The target is the lipoamide acyltransferase component of the branched-chain alpha-keto acid dehydrogenase complex.

Target sequence: MTDSPVDMYVPSFGHGLGEALLIEWVATVGDLVERGDVIAVVETDKASTEIVAELAGRVTAHSATAGTVLKSGEPLYRLAAGQPGPA

Starting antibody Fv, numbered sequentially along each chain: VH: QVQLVQSGAEVKKPGASVKVSCKASGYTFTRSLFNWMRQAPGQGLEWMGWIRTDTGKTKYADKFQGRVTFTLDTSISTAYMELSRLRSDDTAVYYCARSRPYRPSFEYWGQGTLVTVSS VL: DVVMTQSPLSLPVTLGQPASISCRSSQSLVEPYGVLQIHWYLQKPGQSPQLLIYKGSKRASGVPDRFSGSGSGTDFTLKISRVEAEDVGVYYCMQSLQFPRTFGQGTKLEIK

The two are predicted to dock like this:
């Protein structure tokens, strides 16, 4: 993956839950993340939980605003290939 | 290298407050989180919450909501944890730990601060 | 809250022999993408905890390759292929699936 950003989507939240409230972005535009790093904090009616990165990359865009409801399958953020950077 | 140096041991009476400091040095990150944990004598670790260095936003474990306050003094790279209305079961070693905001693991830990609450 | 249960709580080991520490969670720590939401710390006698393994299997900087982590679902394991004297201490697992973060009760490793 060179510099072409890839859309990352709202995951399934389990137990038939199709939506969650976006509380806070943890990874901001420009952040270099690894697979499993925290992207956002969300709340379902069952728990406060986190959406994590499926892939490593540099965050290039947020596709939702904190305080809004996320629905499974919608675009959530974008990643591009990142250069190795300082830890 | 990152170093976290905490303030010294404290002895407090029930009902008092304690404020523990955690000074960071030797790091060049643009952002980080200060996490706070405690460990009662002979027991395991308990997460108390975090504060973000870039925004000052906090998240507190529900158990401590209303009794704990995290603050920062960015001019001296120091985080603070204040716990009020102390009880004897608040006796513990209190740790700060630092990570990037998006990393859920705690990469660097302070040396710990023993707080003893006794009448 | 996610409950983390470690076993054994006490682990006497002969130097040079392998060791295995188990951690079980009250719910799955593996998200749809296969990411393990579990991390391991070692607290050596008289010291603060230090990160050993993150995201289930990744070694932290400076951690020797005799340490490895694995698992899936609700069952996770930390292994030491050959125990050395400096490995003595209490091992903790921690979940990062939900808030609050929660730790296992600890496994004390001792040389017998």

All structures and binding effects described here are computed predictions rather than measurements.

## Variant 1: light-chain G34

Should light-chain G to S at position 34 be considered a gain-of-binding mutation?

Prediction: No, binding is about the same. G34 only grazes target R35, whereas S34 hydrogen-bonds to it through its own backbone. Heavy-chain Y102 and R103 lose some contacts, which may offset that gain. The starting antibody remains the working design.

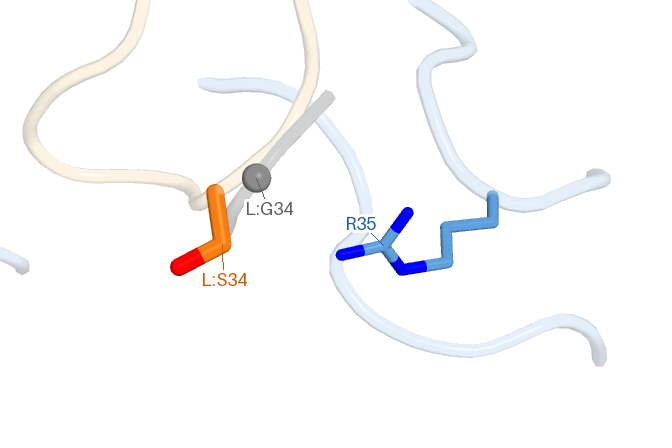
Light-chain G to S at position 34 beside target R35, with the old residue gray, the new orange and the target blue. Only one of the repeated predictions is pictured each time, with dashes for its possible hydrogen bonds; a bond that most other predictions lack is treated as absent in the text.

## Variant 2: light-chain Y33

Where does light-chain Y to T at position 33 stand relative to the working design?

Prediction: Behind it. Y33 rests against target E54, and its backbone hydrogen-bonds to target R35. The threonine variant cannot be placed reliably on the target; its side chain may be too small to replace the ring.

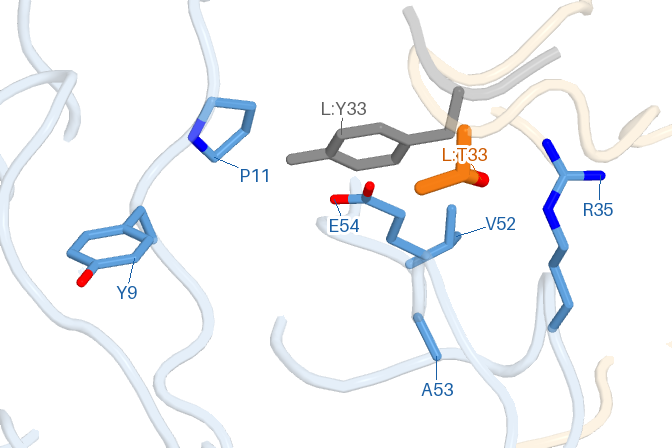
Light-chain Y to T at position 33, overlaid on the earlier pose near target R35, V52, A53 and E54.

## Variant 3: heavy-chain R52

Is heavy-chain R to E at position 52 affinity-enhancing, affinity-reducing or affinity-neutral?

Prediction: Affinity-reducing. R52 forms a salt bridge with target E24 and a hydrogen bond to the backbone of target W25. No dependable binding geometry emerges for glutamate, but its negative charge would probably repel E24.

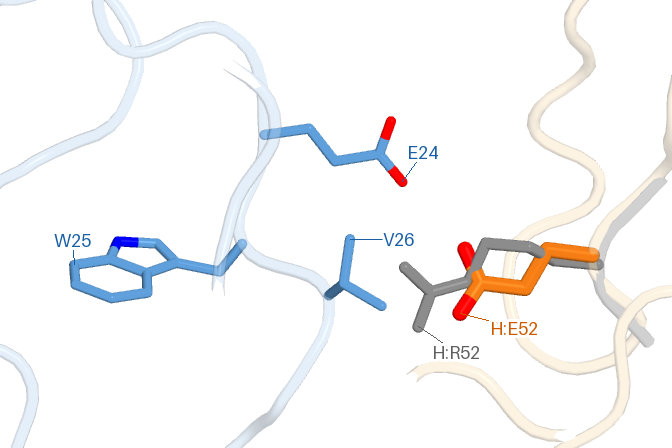
Heavy-chain R to E at position 52, overlaid on the earlier pose near target E24, W25 and V26.

## Variant 4: light-chain Y33

With light-chain Y to F at position 33, would the antibody lose grip on the target?

Prediction: No, its grip would tighten. F33 keeps the backbone bond to target R35 and extends its packing from target E54 to V52 and A53. Without the hydroxyl, the ring may settle better against these nonpolar neighbours. Elsewhere, light-chain K58 gains a salt bridge with target E34, while heavy-chain Y102 loses its bond to the backbone of target L32. This becomes the working design.

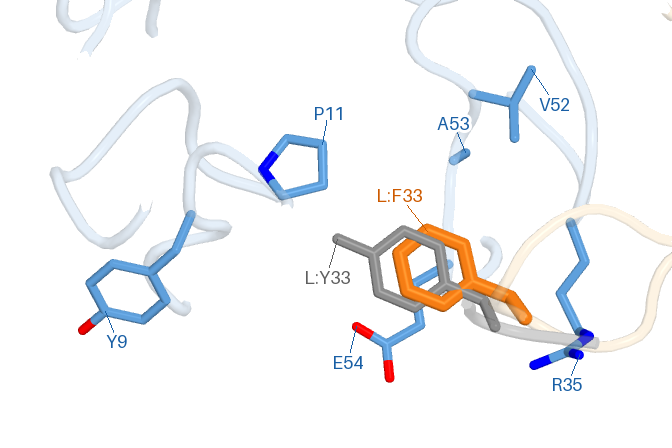
Light-chain Y to F at position 33, with target R35, V52, A53 and E54.

## Variant 5: light-chain E31

Does light-chain E to D at position 31 make a stronger binder than the working design, or a weaker one?

Prediction: A much stronger binder. Both side chains lie against target V52, so the contacts do not explain the gain. Aspartate's shorter reach might keep its charge farther from the target's acidic groups. The mutation is carried forward.

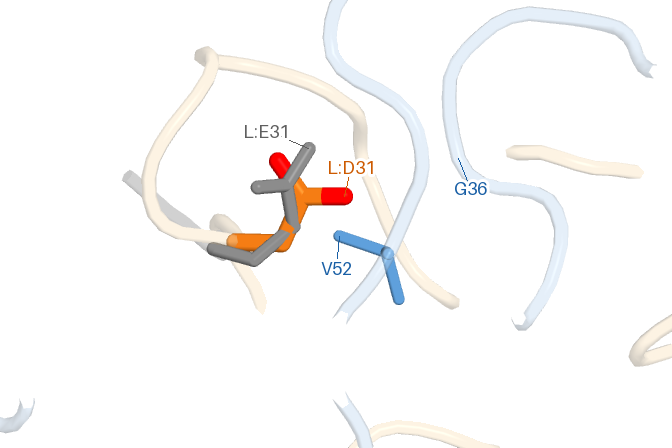
Light-chain E to D at position 31, with target G36 and V52.

## Variant 6: heavy-chain R31

Which direction does binding move with heavy-chain R to Y at position 31?

Prediction: Sharply downward. R31 hydrogen-bonds to target T28 and forms a salt bridge with target D31, while tyrosine makes no lasting contact. A neutral ring seems a poor substitute for a flexible, positive side chain here.

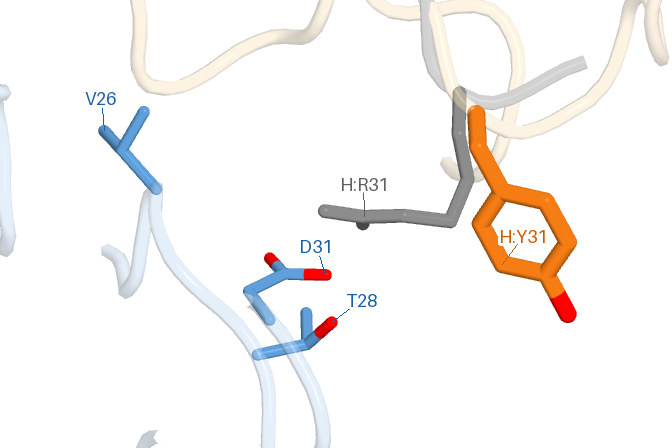
Heavy-chain R to Y at position 31, with target V26, T28 and D31.

## Variant 7: light-chain G34

Does light-chain G to A at position 34 count as a gain-of-binding mutation?

Prediction: No, it loses binding. In the working design, G34 has no persistent target contact, and alanine merely brushes target R35. Heavy-chain R31 loses its bond to target T28, and heavy-chain Y102 its packing against target A27. Since serine is tolerated in the starting antibody, added bulk alone is an unconvincing explanation.

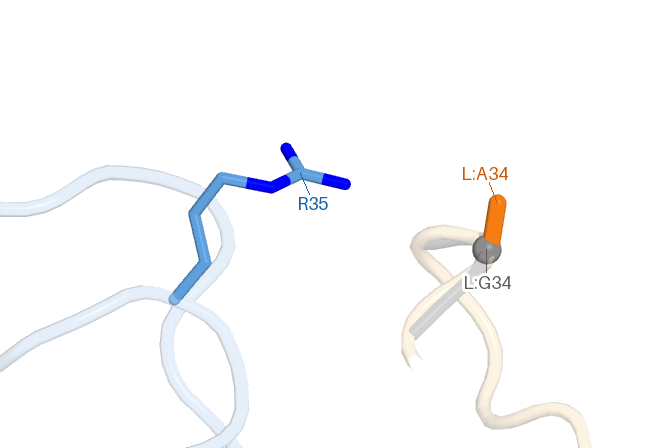
Light-chain G to A at position 34, with target R35.

## Variant 8: light-chain R101

Where does light-chain R to I at position 101 rank against the working design?

Prediction: Far behind it. R101 forms a salt bridge with target E50, and the isoleucine variant has no trustworthy bound model. A nonpolar side chain may leave that acid without a polar partner.

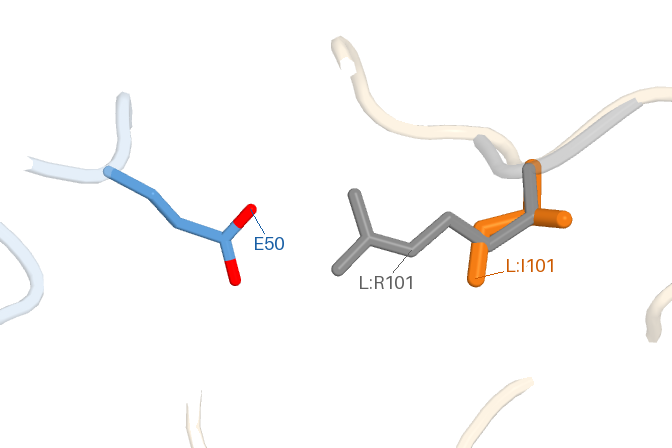
Light-chain R to I at position 101, overlaid on the earlier pose near target E50.

## Variant 9: light-chain F99

How would you categorise light-chain F to Y at position 99: affinity-enhancing, affinity-reducing or affinity-neutral?

Prediction: Affinity-enhancing. F99 leans against target E50, whereas tyrosine, with its added hydroxyl, hydrogen-bonds to it. Light-chain R101 gives up its salt bridge to E50, suggesting that Y99 takes over as the acid's partner. Other new contacts may help: heavy-chain R31 bonds to the backbone of target V26, heavy-chain K57 packs against target E24, and light-chain Y54 against target E34. The mutation joins the working design.

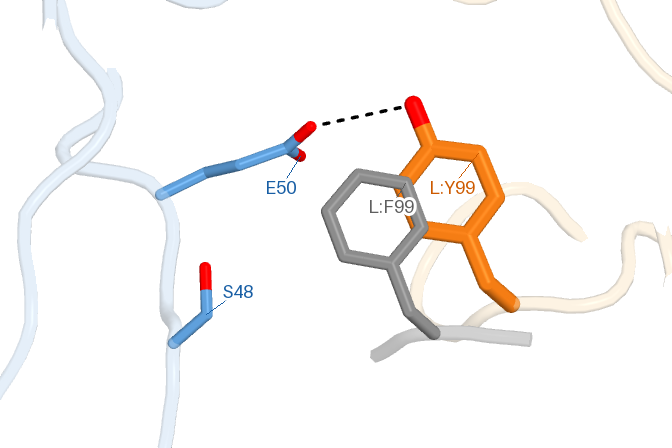
Light-chain F to Y at position 99, with target S48 and E50.

## Variant 10: light-chain Y54

Would light-chain Y to F at position 54 loosen the antibody's grip?

Prediction: Yes, considerably. The framework residue Y54 both packs against target E34 and hydrogen-bonds to it, but phenylalanine hardly reaches it. The missing hydroxyl is the likely cause.

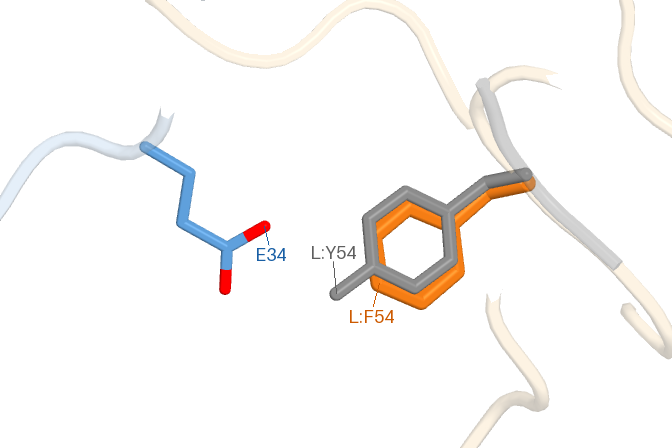
Light-chain Y to F at position 54, with target E34.

## Variant 11: light-chain F33

Which better describes the variant with light-chain F to W at position 33: a stronger binder or a weaker one?

Prediction: A much weaker one. Tryptophan retains the contacts with target R35, V52 and E54 but loses A53, and heavy-chain R103 loses its bond to the backbone of target L32. Together with the threonine and tyrosine results, this suggests a site suited to a plain six-membered ring.

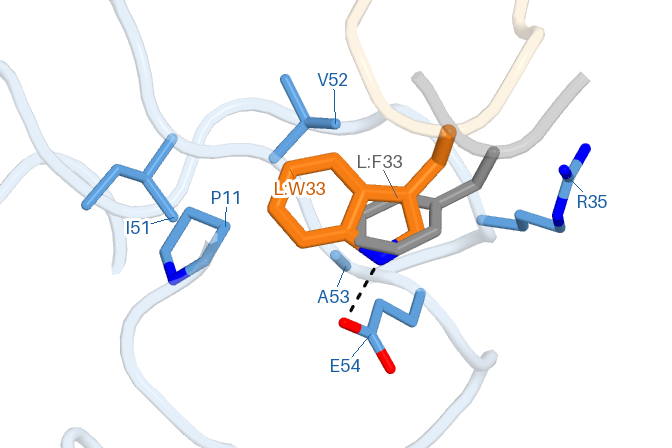
Light-chain F to W at position 33, with target R35, V52, A53 and E54.

## Variant 12: heavy-chain P101

Which way does heavy-chain P to L at position 101 move binding?

Prediction: Steeply downward. Either residue only skims target V26, but other contacts disappear: heavy-chain R31 with target V26, heavy-chain Y102 with target A27, and heavy-chain R103 with target L32. Proline's rigidity may hold the CDR-H3 loop in a shape that positions its neighbours.

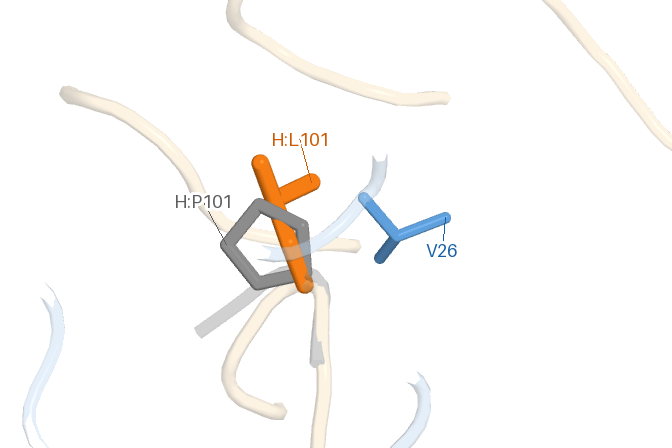
Heavy-chain P to L at position 101, with target V26.

## Variant 13: heavy-chain R52

Is heavy-chain R to H at position 52 a gain-of-binding mutation?

Prediction: No, it loses a great deal of binding. Histidine sustains neither arginine's salt bridge with target E24 nor its bond to target W25. The pose shifts, and heavy-chain R31, K57 and Y102 also lose contacts. Histidine is shorter and mostly uncharged, so this and the glutamate result point to a need for both reach and positive charge.

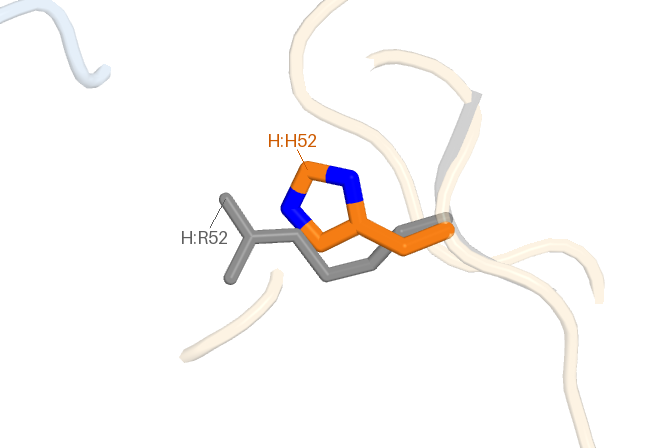
Heavy-chain R to H at position 52, with the old binder overlaid on the new pose and no target residue close enough to draw.

## Variant 14: heavy-chain Y102

Where does heavy-chain Y to R at position 102 place the antibody relative to the working design?

Prediction: Far behind. Y102 nestles against target A27, D31, V33 and D37 and makes a backbone-to-backbone hydrogen bond with target V38. The arginine variant's placement is uncertain. Despite the nearby acids, ring packing appears to matter more here than positive charge.

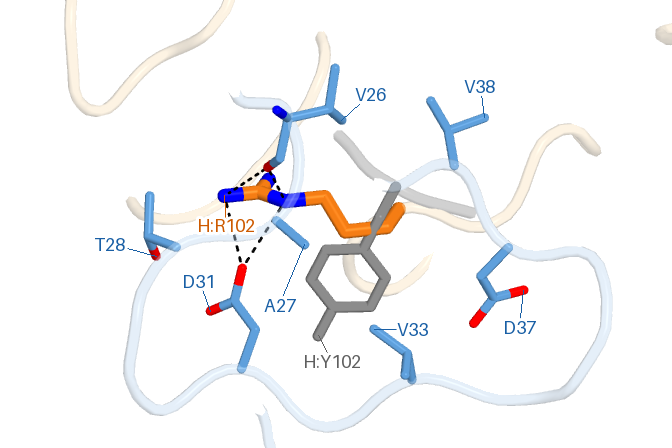
Heavy-chain Y to R at position 102, with target A27, D31, V33, D37 and V38.

## Variant 15: heavy-chain R103

If heavy-chain R to G at position 103 were made, would the antibody lose grip?

Prediction: Yes, its grip would loosen greatly. R103 packs against target E34 and D37, forms salt bridges with both, and bonds to the backbone of target L32. Glycine keeps only a glancing contact with D37. Elsewhere, some contacts break and others form, including heavy-chain R52 with target V26 and heavy-chain K59 with target S48, apparently without making up for the arginine.

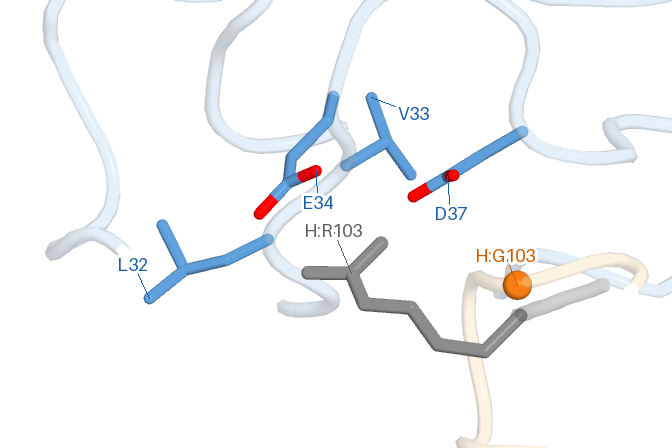
Heavy-chain R to G at position 103, with target L32, V33, E34 and D37.

## The resulting design

The best design overall carries three light-chain mutations: E to D at position 31, Y to F at position 33 and F to Y at position 99. It is predicted to bind far better than the start, with a confidently modelled interface.

Final sequence: VH: QVQLVQSGAEVKKPGASVKVSCKASGYTFTRSLFNWMRQAPGQGLEWMGWIRTDTGKTKYADKFQGRVTFTLDTSISTAYMELSRLRSDDTAVYYCARSRPYRPSFEYWGQGTLVTVSS VL: DVVMTQSPLSLPVTLGQPASISCRSSQSLVDPFGVLQIHWYLQKPGQSPQLLIYKGSKRASGVPDRFSGSGSGTDFTLKISRVEAEDVGVYYCMQSLQYPRTFGQGTKLEIK

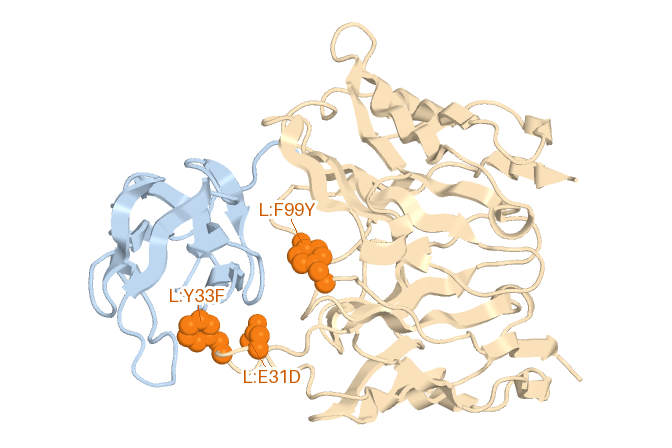
The final complex, with the target pale blue, the binder pale orange and the side chains that differ from the start as orange spheres.

## What this target wants

The predictions favor long, positive side chains facing the target's acids: heavy-chain R31 at target D31, heavy-chain R52 at target E24, and heavy-chain R103 at target E34 and D37. Heavy-chain K57 and light-chain K55 and K58 add modelled salt bridges, though no variant tests them. Light-chain R101 is preferred to isoleucine, but that comparison predates Y99 and the loss of the arginine's salt bridge.

The favored aromatic depends on its surroundings. Tyrosine suits light-chain positions 54 and 99, where it can hydrogen-bond to target E34 and E50, and heavy-chain position 102, where it packs broadly. Phenylalanine suits light-chain position 33, against target V52, A53 and E54. Light-chain D31 and heavy-chain P101 are also strongly favored despite their modest contacts.

The predictions argue against removing or reversing the interface's positive charges, trading heavy-chain Y102 for arginine, shrinking or enlarging light-chain F33, and placing alanine at light-chain position 34.